# Editing a minibinder against a bacterial gamma carbonic anhydrase family protein

The target was a gamma carbonic anhydrase family protein from bacteria.

Target sequence: MPSPRPGGDHPTRLTIAPDAFVAPGAVIVGEVSIGAASTVWYGSVLRGDIEPVRIGSRSNVQDLCVIHVDEGYPAVIGDRVTIGHRAVVHGAVLEDDCLIGMGAVVLSGATVRRGAVVAAGAVVREGFEVPSGTVCAGVPGRIIGEVDEATARRVAEGVERYVRYGRLYREGRLGGGPYGGA

Starting binder: SDPDRELVDAVVEEMLESGAPVDPEGVPEFSDSEVASLADIAREYPDFAATQAAAFSQLGPERREAVRRALRR

This is the structural model for those sequences.
Amino acid sequence: MPSPRPGGDHPTRLTIAPDAFVAPGAVIVGEVSIGAASTVWYGSVLRGDIEPVRIGSRSNVQDLCVIHVDEGYPAVIGDRVTIGHRAVVHGAVLEDDCLIGMGAVVLSGATVRRGAVVAAGAVVREGFEVPSGTVCAGVPGRIIGEVDEATARRVAEGVERYVRYGRLYREGRLGGGPYGGA
Amino acid sequence: SDPDRELVDAVVEEMLESGAPVDPEGVPEFSDSEVASLADIAREYPDFAATQAAAFSQLGPERREAVRRALRR
């Protein structure tokens, strides 16, 4: 049976940096690029089937995320972006240094600007802009304040932690728990 | 008789009952496209409402109050 049609003439094309980590069991389909030292964790689904999915460097797509696209709306994730567990990013632009909290949903055409935080569980509406350095929370998402220095520092530290974990998992030096490494 | 909108409405009601940060006046403003997307997510994540509520409860008190204040507008 044929797979869903890709947007235009886009067969599966994966460009994955050699030092990126893609966990066993992650599903990556279509036109997807993943930059240096970025990580994609267990159970996540990246589908660049209608438009591309592009992920920059040192970004992390944590467990059980879905990154999908819409016609005319690629998913474009910058550098040092954190996408927390179970988040859904759908045809949106996530600029450098931003964080998508666990369980949050970012809908097509939304833009999360540099250093912004989408709080856990928030739903960012189609076309909505989360301005640089602000916090968006709730359903529907609304701007509730600015990212303070402590939060920005914690976000940056989390980025570094996931880069480190990606290296350790690739090298087989972490993951000896119930699921084992490889 | 739109099953997507019925599902989203039910999930929103569950979120409200669980204390998740929902603006009930803002939810009817979701477009048909947004409703379809949210319905698909709810089907894939059957604990979606509970996840939203748990995520909100992890915010500190100042952030929780800021969210409540923003949603009352």

All structures and outcomes here were computed predictions, with nothing measured in an assay.

## Step 1: P28R+A54D+A70S

P28R+A54D+A70S was predicted to favor complex formation strongly over the start, and it became the incumbent, the design carried forward. In binder helix 5, A70 had rested against target R142, whereas S70 made a backbone hydrogen bond with it. Binder positions 28 and 54 had no steady target contact before or after. These contacts hardly explained so large a gain, and no single edit could be credited.

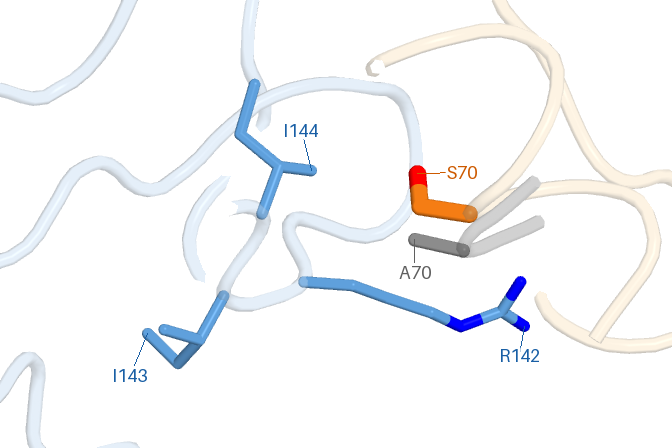
A70S beside target R142, I143 and I144, with the old side chain gray, the new one orange and target residues blue. These views use one predicted model apiece and draw its polar contacts as dashes; the description keeps to bonds found in a majority of the models.

## Step 2: T51A+R63E+V67F

When T51A+R63E+V67F went into the binder, predicted affinity rose, and all three edits were kept. Binder V67 had only grazed target A137, G138 and I144, but F67 packed against these and R142, suggesting that the ring filled space valine could not. Binder E63 traded arginine's hydrogen bond to target T151 for contact with I144, and binder A51 made a backbone hydrogen bond with target R86.

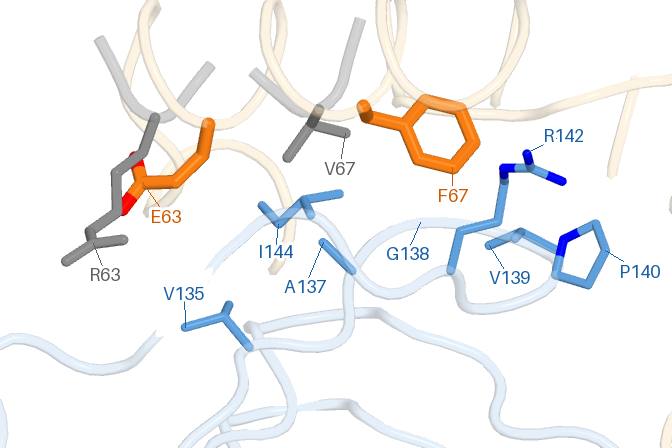
V67F and R63E near target A137, G138, R142 and I144.

## Step 3: E29R+A55Y+A66M

The E29R+A55Y+A66M change seemed to hurt modelled binding, so the incumbent stayed. Binder A55 had sat against target M102 and A120, and tyrosine extended to G103 and G121 too. Nearby binder Q58 lost target M102, possibly through crowding. Binder R29 and M66 preserved the contacts with target R125 and I144, respectively.

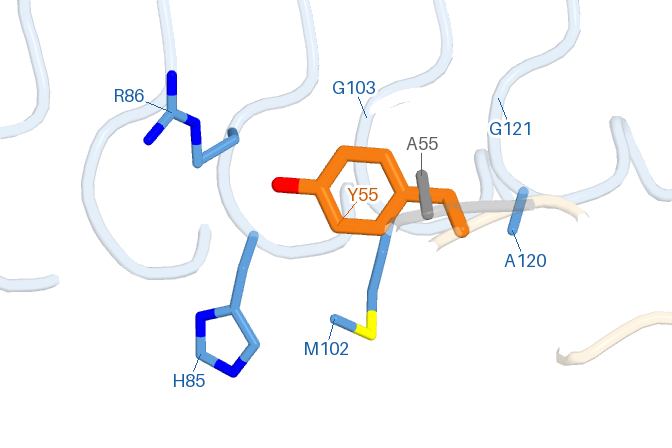
A55Y among target M102, G103, A120 and G121.

## Step 4: P21W+D54F

With P21W+D54F, predicted affinity was lowered relative to the incumbent, and the pair was dropped. Binder D54 had by now formed a salt bridge with target R86, which phenylalanine gave up to lean on target M102. Losing that charge pair was a plausible cost. Binder W21 kept the backbone hydrogen bond with target V139 but shifted its packing from G138 to A137.

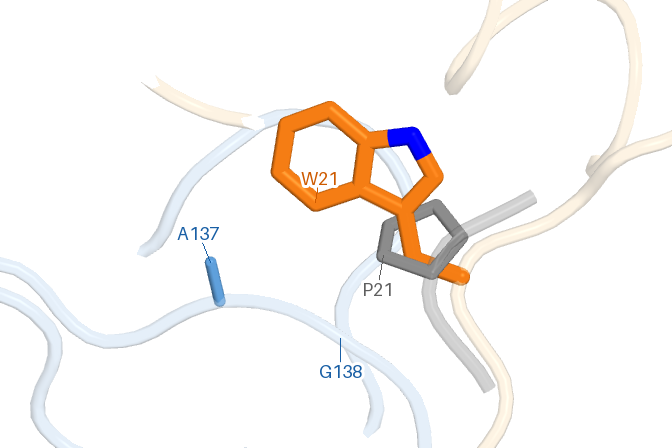
P21W next to target A137 and G138.

## Step 5: S31E+I41W+Q58M

By prediction, S31E+I41W+Q58M probably left the binder holding the target less tightly, and it was discarded. Binder W41 added target H90 to isoleucine's contact with V88, but binder L38 lost target L107 and binder Y45 lost target V88. The bulky indole may have displaced its neighbors. Binder M58 touched the same residues as glutamine had, and position 31 stayed peripheral.

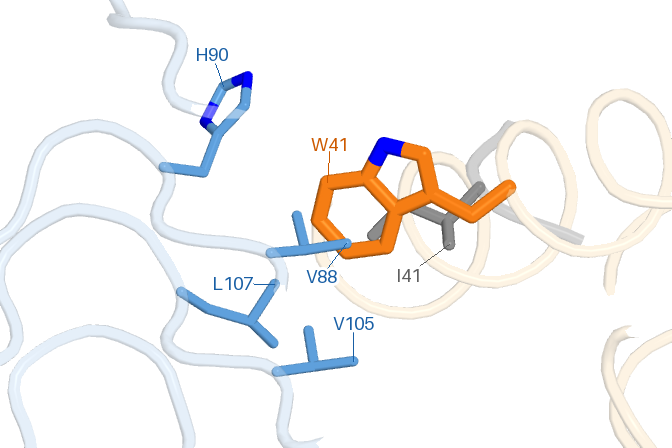
I41W facing target V88, H90, V105 and L107.

## Step 6: A51T+D54G+Q58E

A51T+D54G+Q58E was predicted to disfavor complex formation strongly, leaving the incumbent in place. In binder helix 4, G54 lost the salt bridge to target R86, and E58 lost glutamine's packing against target M102 and A120. Binder T51 rested on target R86 in place of the backbone hydrogen bond. Glycine may also have loosened the helix.

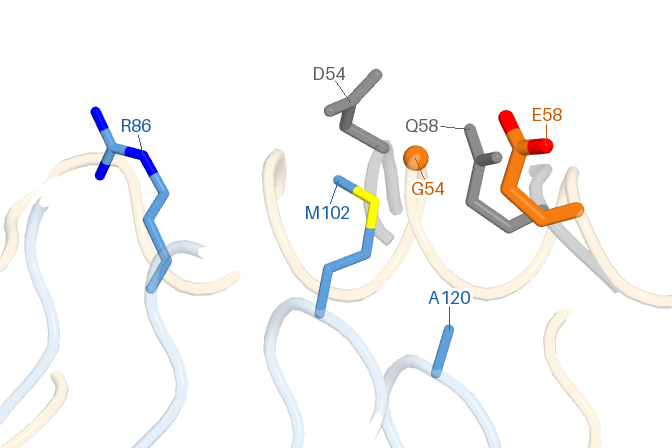
Q58E and D54G with target R86, M102 and A120.

## Step 7: F30P+A66D+L71Y

Once F30P+A66D+L71Y was put in, computed affinity fell sharply, and the edits were rejected. The variant could not be placed reliably on the target, so its contacts were unknown. In the incumbent, binder F30 had lain against target R125 and P140, binder A66 against target I144, and binder L71 against target R142. Removing the ring at 30 or setting a charge beside isoleucine could each have been costly.

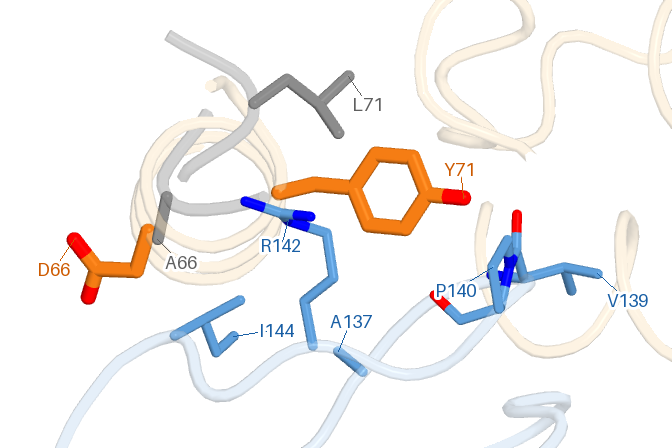
L71Y and A66D, laid onto the earlier design's pose, near target R142 and I144.

## Step 8: A51L+L71I

The A51L+L71I change appeared to help predicted binding and gave a new incumbent. Binder L51 packed against target R86, replacing alanine's backbone hydrogen bond, while binder I71 only brushed target R142, where leucine had packed. Threonine at 51 had also packed on that R86 in a losing variant, so this contact alone did not explain the gain.

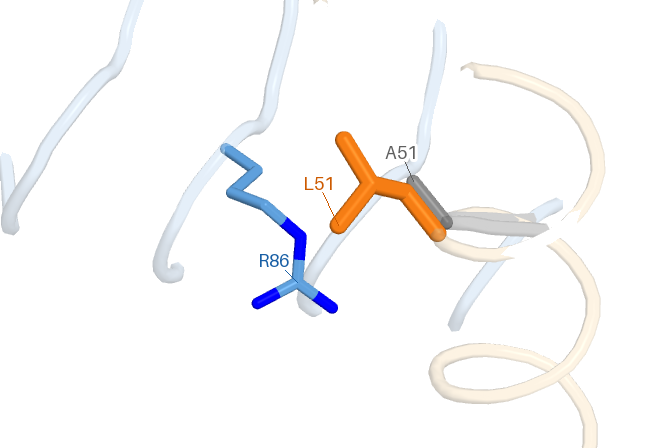
A51L alongside target R86.

## Step 9: S37V+A42M

For S37V+A42M, expected affinity was raised over the incumbent, and both edits were carried forward. In binder helix 3, S37 had scarcely reached target L107 and E126, whereas V37 settled against H90 and L107. A nonpolar side chain plausibly suited that ring and leucine better. Binder position 42 made no steady target contact either way, though an indirect effect remained possible.

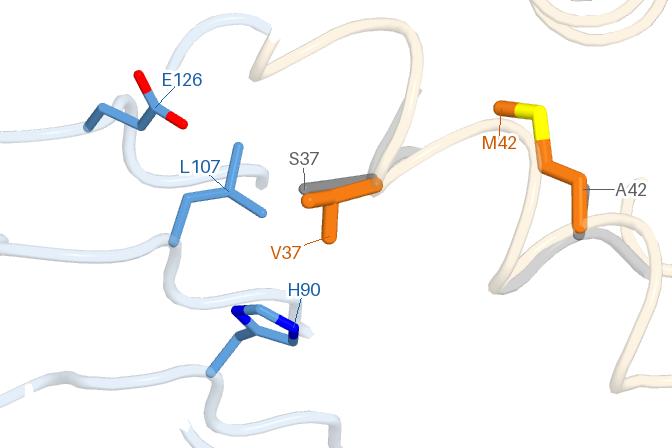
S37V and A42M with target H90, L107 and E126.

## Step 10: E44M+F67L+I71K

E44M+F67L+I71K left the binder with much looser predicted binding and was set aside. Binder L67 retained target A137 and G138 but lost the ring's reach to R142 and I144. Binder I71 had by now packed on target R142, while K71 made no steady contact, perhaps through charge repulsion. The salt bridge from binder D23 to that arginine also vanished. Binder M44 gained packing on target V66.

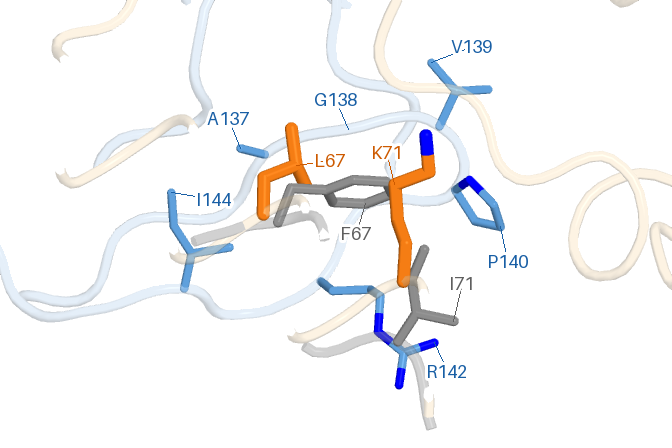
F67L and I71K near target A137, G138, R142 and I144.

## Step 11: G26D+E34D+F67E

G26D+E34D+F67E was expected to disfavor complex formation heavily, so the incumbent stood. No dependable bound arrangement emerged. Binder E34 had packed on target L107, formed a salt bridge with R125 and hydrogen bonded to the E126 backbone, a network aspartate might have been too short to maintain. F67E put a charge where the ring had covered a largely nonpolar patch. Binder G26 had only skimmed target P140.

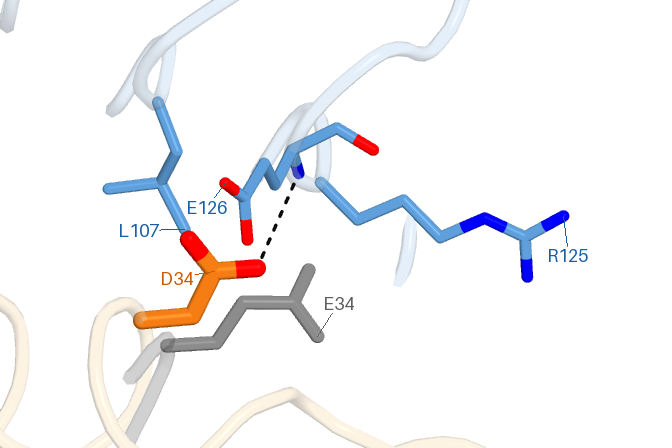
E34D with target L107, R125 and E126.

## Step 12: E29M+Y45I+E63P

When E29M+Y45I+E63P was introduced, modelled affinity fell, and none of it was kept. Binder Y45 had hydrogen bonded to the target L64 backbone and packed on V66 and V88. Isoleucine, shorter and without a hydroxyl, merely grazed target R86 and V88. Binder P63 nearly lost target I144, while binder M29 retained the backbone hydrogen bond with target R125.

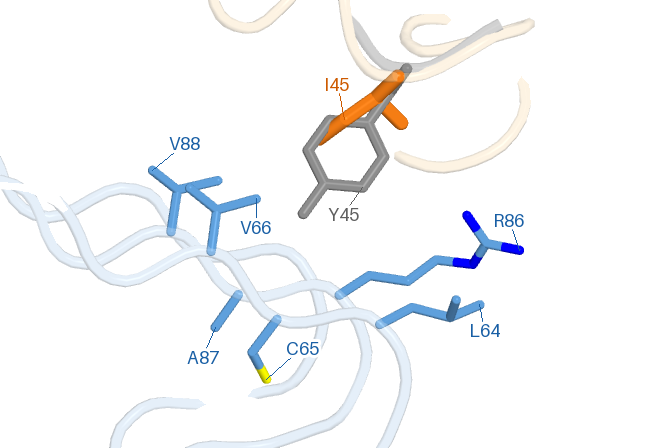
Y45I near target L64, V66, R86 and V88.

## Step 13: P21V+F56L

The P21V+F56L change seemed to hurt computed binding and was not adopted. Binder V21 reproduced proline's contacts, and binder L56 added target G138 and V139 to the existing contact with G121. These local contacts did not explain the decline. Elsewhere, binder Y45 and Q52 lost their hydrogen bonds to the target backbone, possibly reflecting a shift in seating.

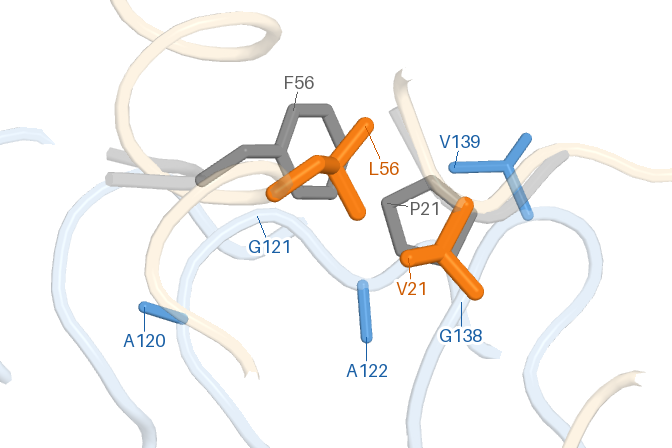
F56L and P21V beside target G121, G138 and V139.

## Step 14: F30I+V37T+Y45D

With F30I+V37T+Y45D, predicted affinity was greatly lowered, and the incumbent remained. Binder I30 kept target R125 but lost P140, and binder T37 preserved valine's contacts with target H90 and L107. Binder D45 gained a salt bridge to target R86 while surrendering L64, V66 and V88. The new charge pair apparently could not make up for the lost aromatic contacts.

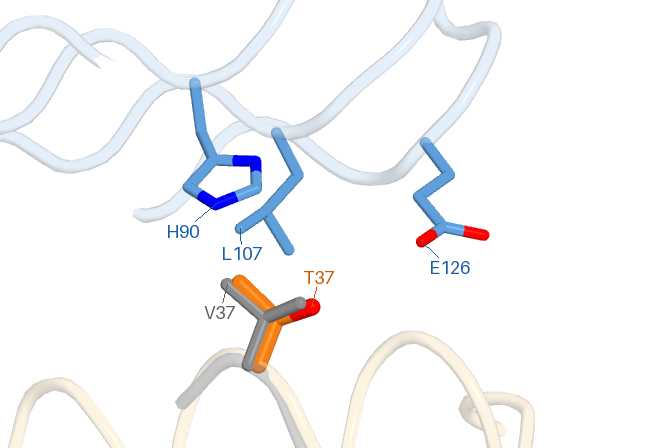
V37T near target H90, L107 and E126.

## Step 15: S31R+L59N+I71R

As modelled, S31R+L59N+I71R probably left the binder far more weakly bound, and it was discarded. Binder R71 lost the contact with target R142, as lysine had, again suggesting repulsion. Binder F67 lost its packing on that arginine, and binder S70 its hydrogen bond. Binder N59 stayed against target A120 and added a hydrogen bond to its backbone, while binder position 31 remained marginal.

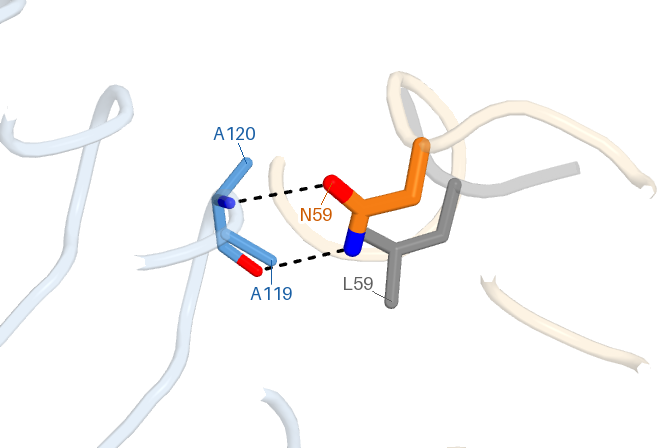
L59N next to target A119 and A120.

## The overall best design

The step 9 incumbent finished best, with far better predicted binding than the start. Its net edits were P28R+S37V+A42M+T51L+A54D+R63E+V67F+A70S+L71I.

Final binder: SDPDRELVDAVVEEMLESGAPVDPEGVREFSDSEVAVLADIMREYPDFAALQADAFSQLGPEEREAFRRSIRR

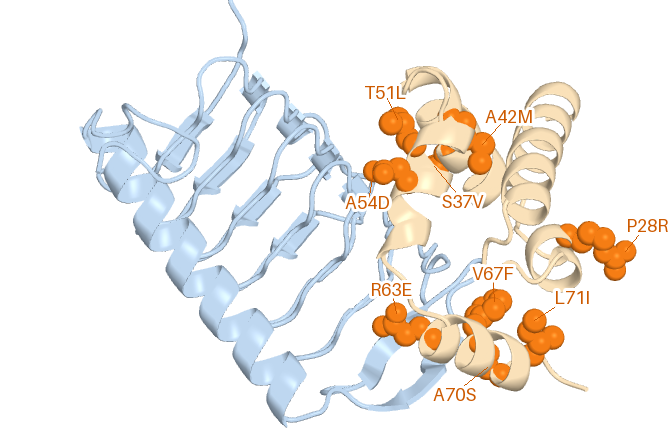
The whole final complex, with the target pale blue, the binder pale orange and side chains that differ from the start as orange spheres.

## What this target wanted from a binder

Because edits always came in groups, these preferences were inferences. The predictions favored aromatic rings at three binder positions: F67 over target A137, G138, R142 and I144, F30 against target R125 and P140, and Y45 on target V66 and V88 with a hydrogen bond to the L64 backbone. They favored modest nonpolar side chains at binder V37, I41 and A55, facing target L107, V88 and M102, respectively, and leucine or isoleucine at binder 51 and 71.

The favored design also paired binder acids with target arginines: D23 with R142, E34 with R125 and D54 with R86. Binder Q58 covered target M102 and A120, and the binder loop at 21 to 23 held target V139 through backbone hydrogen bonds.

On the binder, the predictions argued against replacing the rings at 30, 45 or 67, adding bulky aromatics at 41 or 55, removing the acid at 54, or placing a positive charge at 71 beside target R142.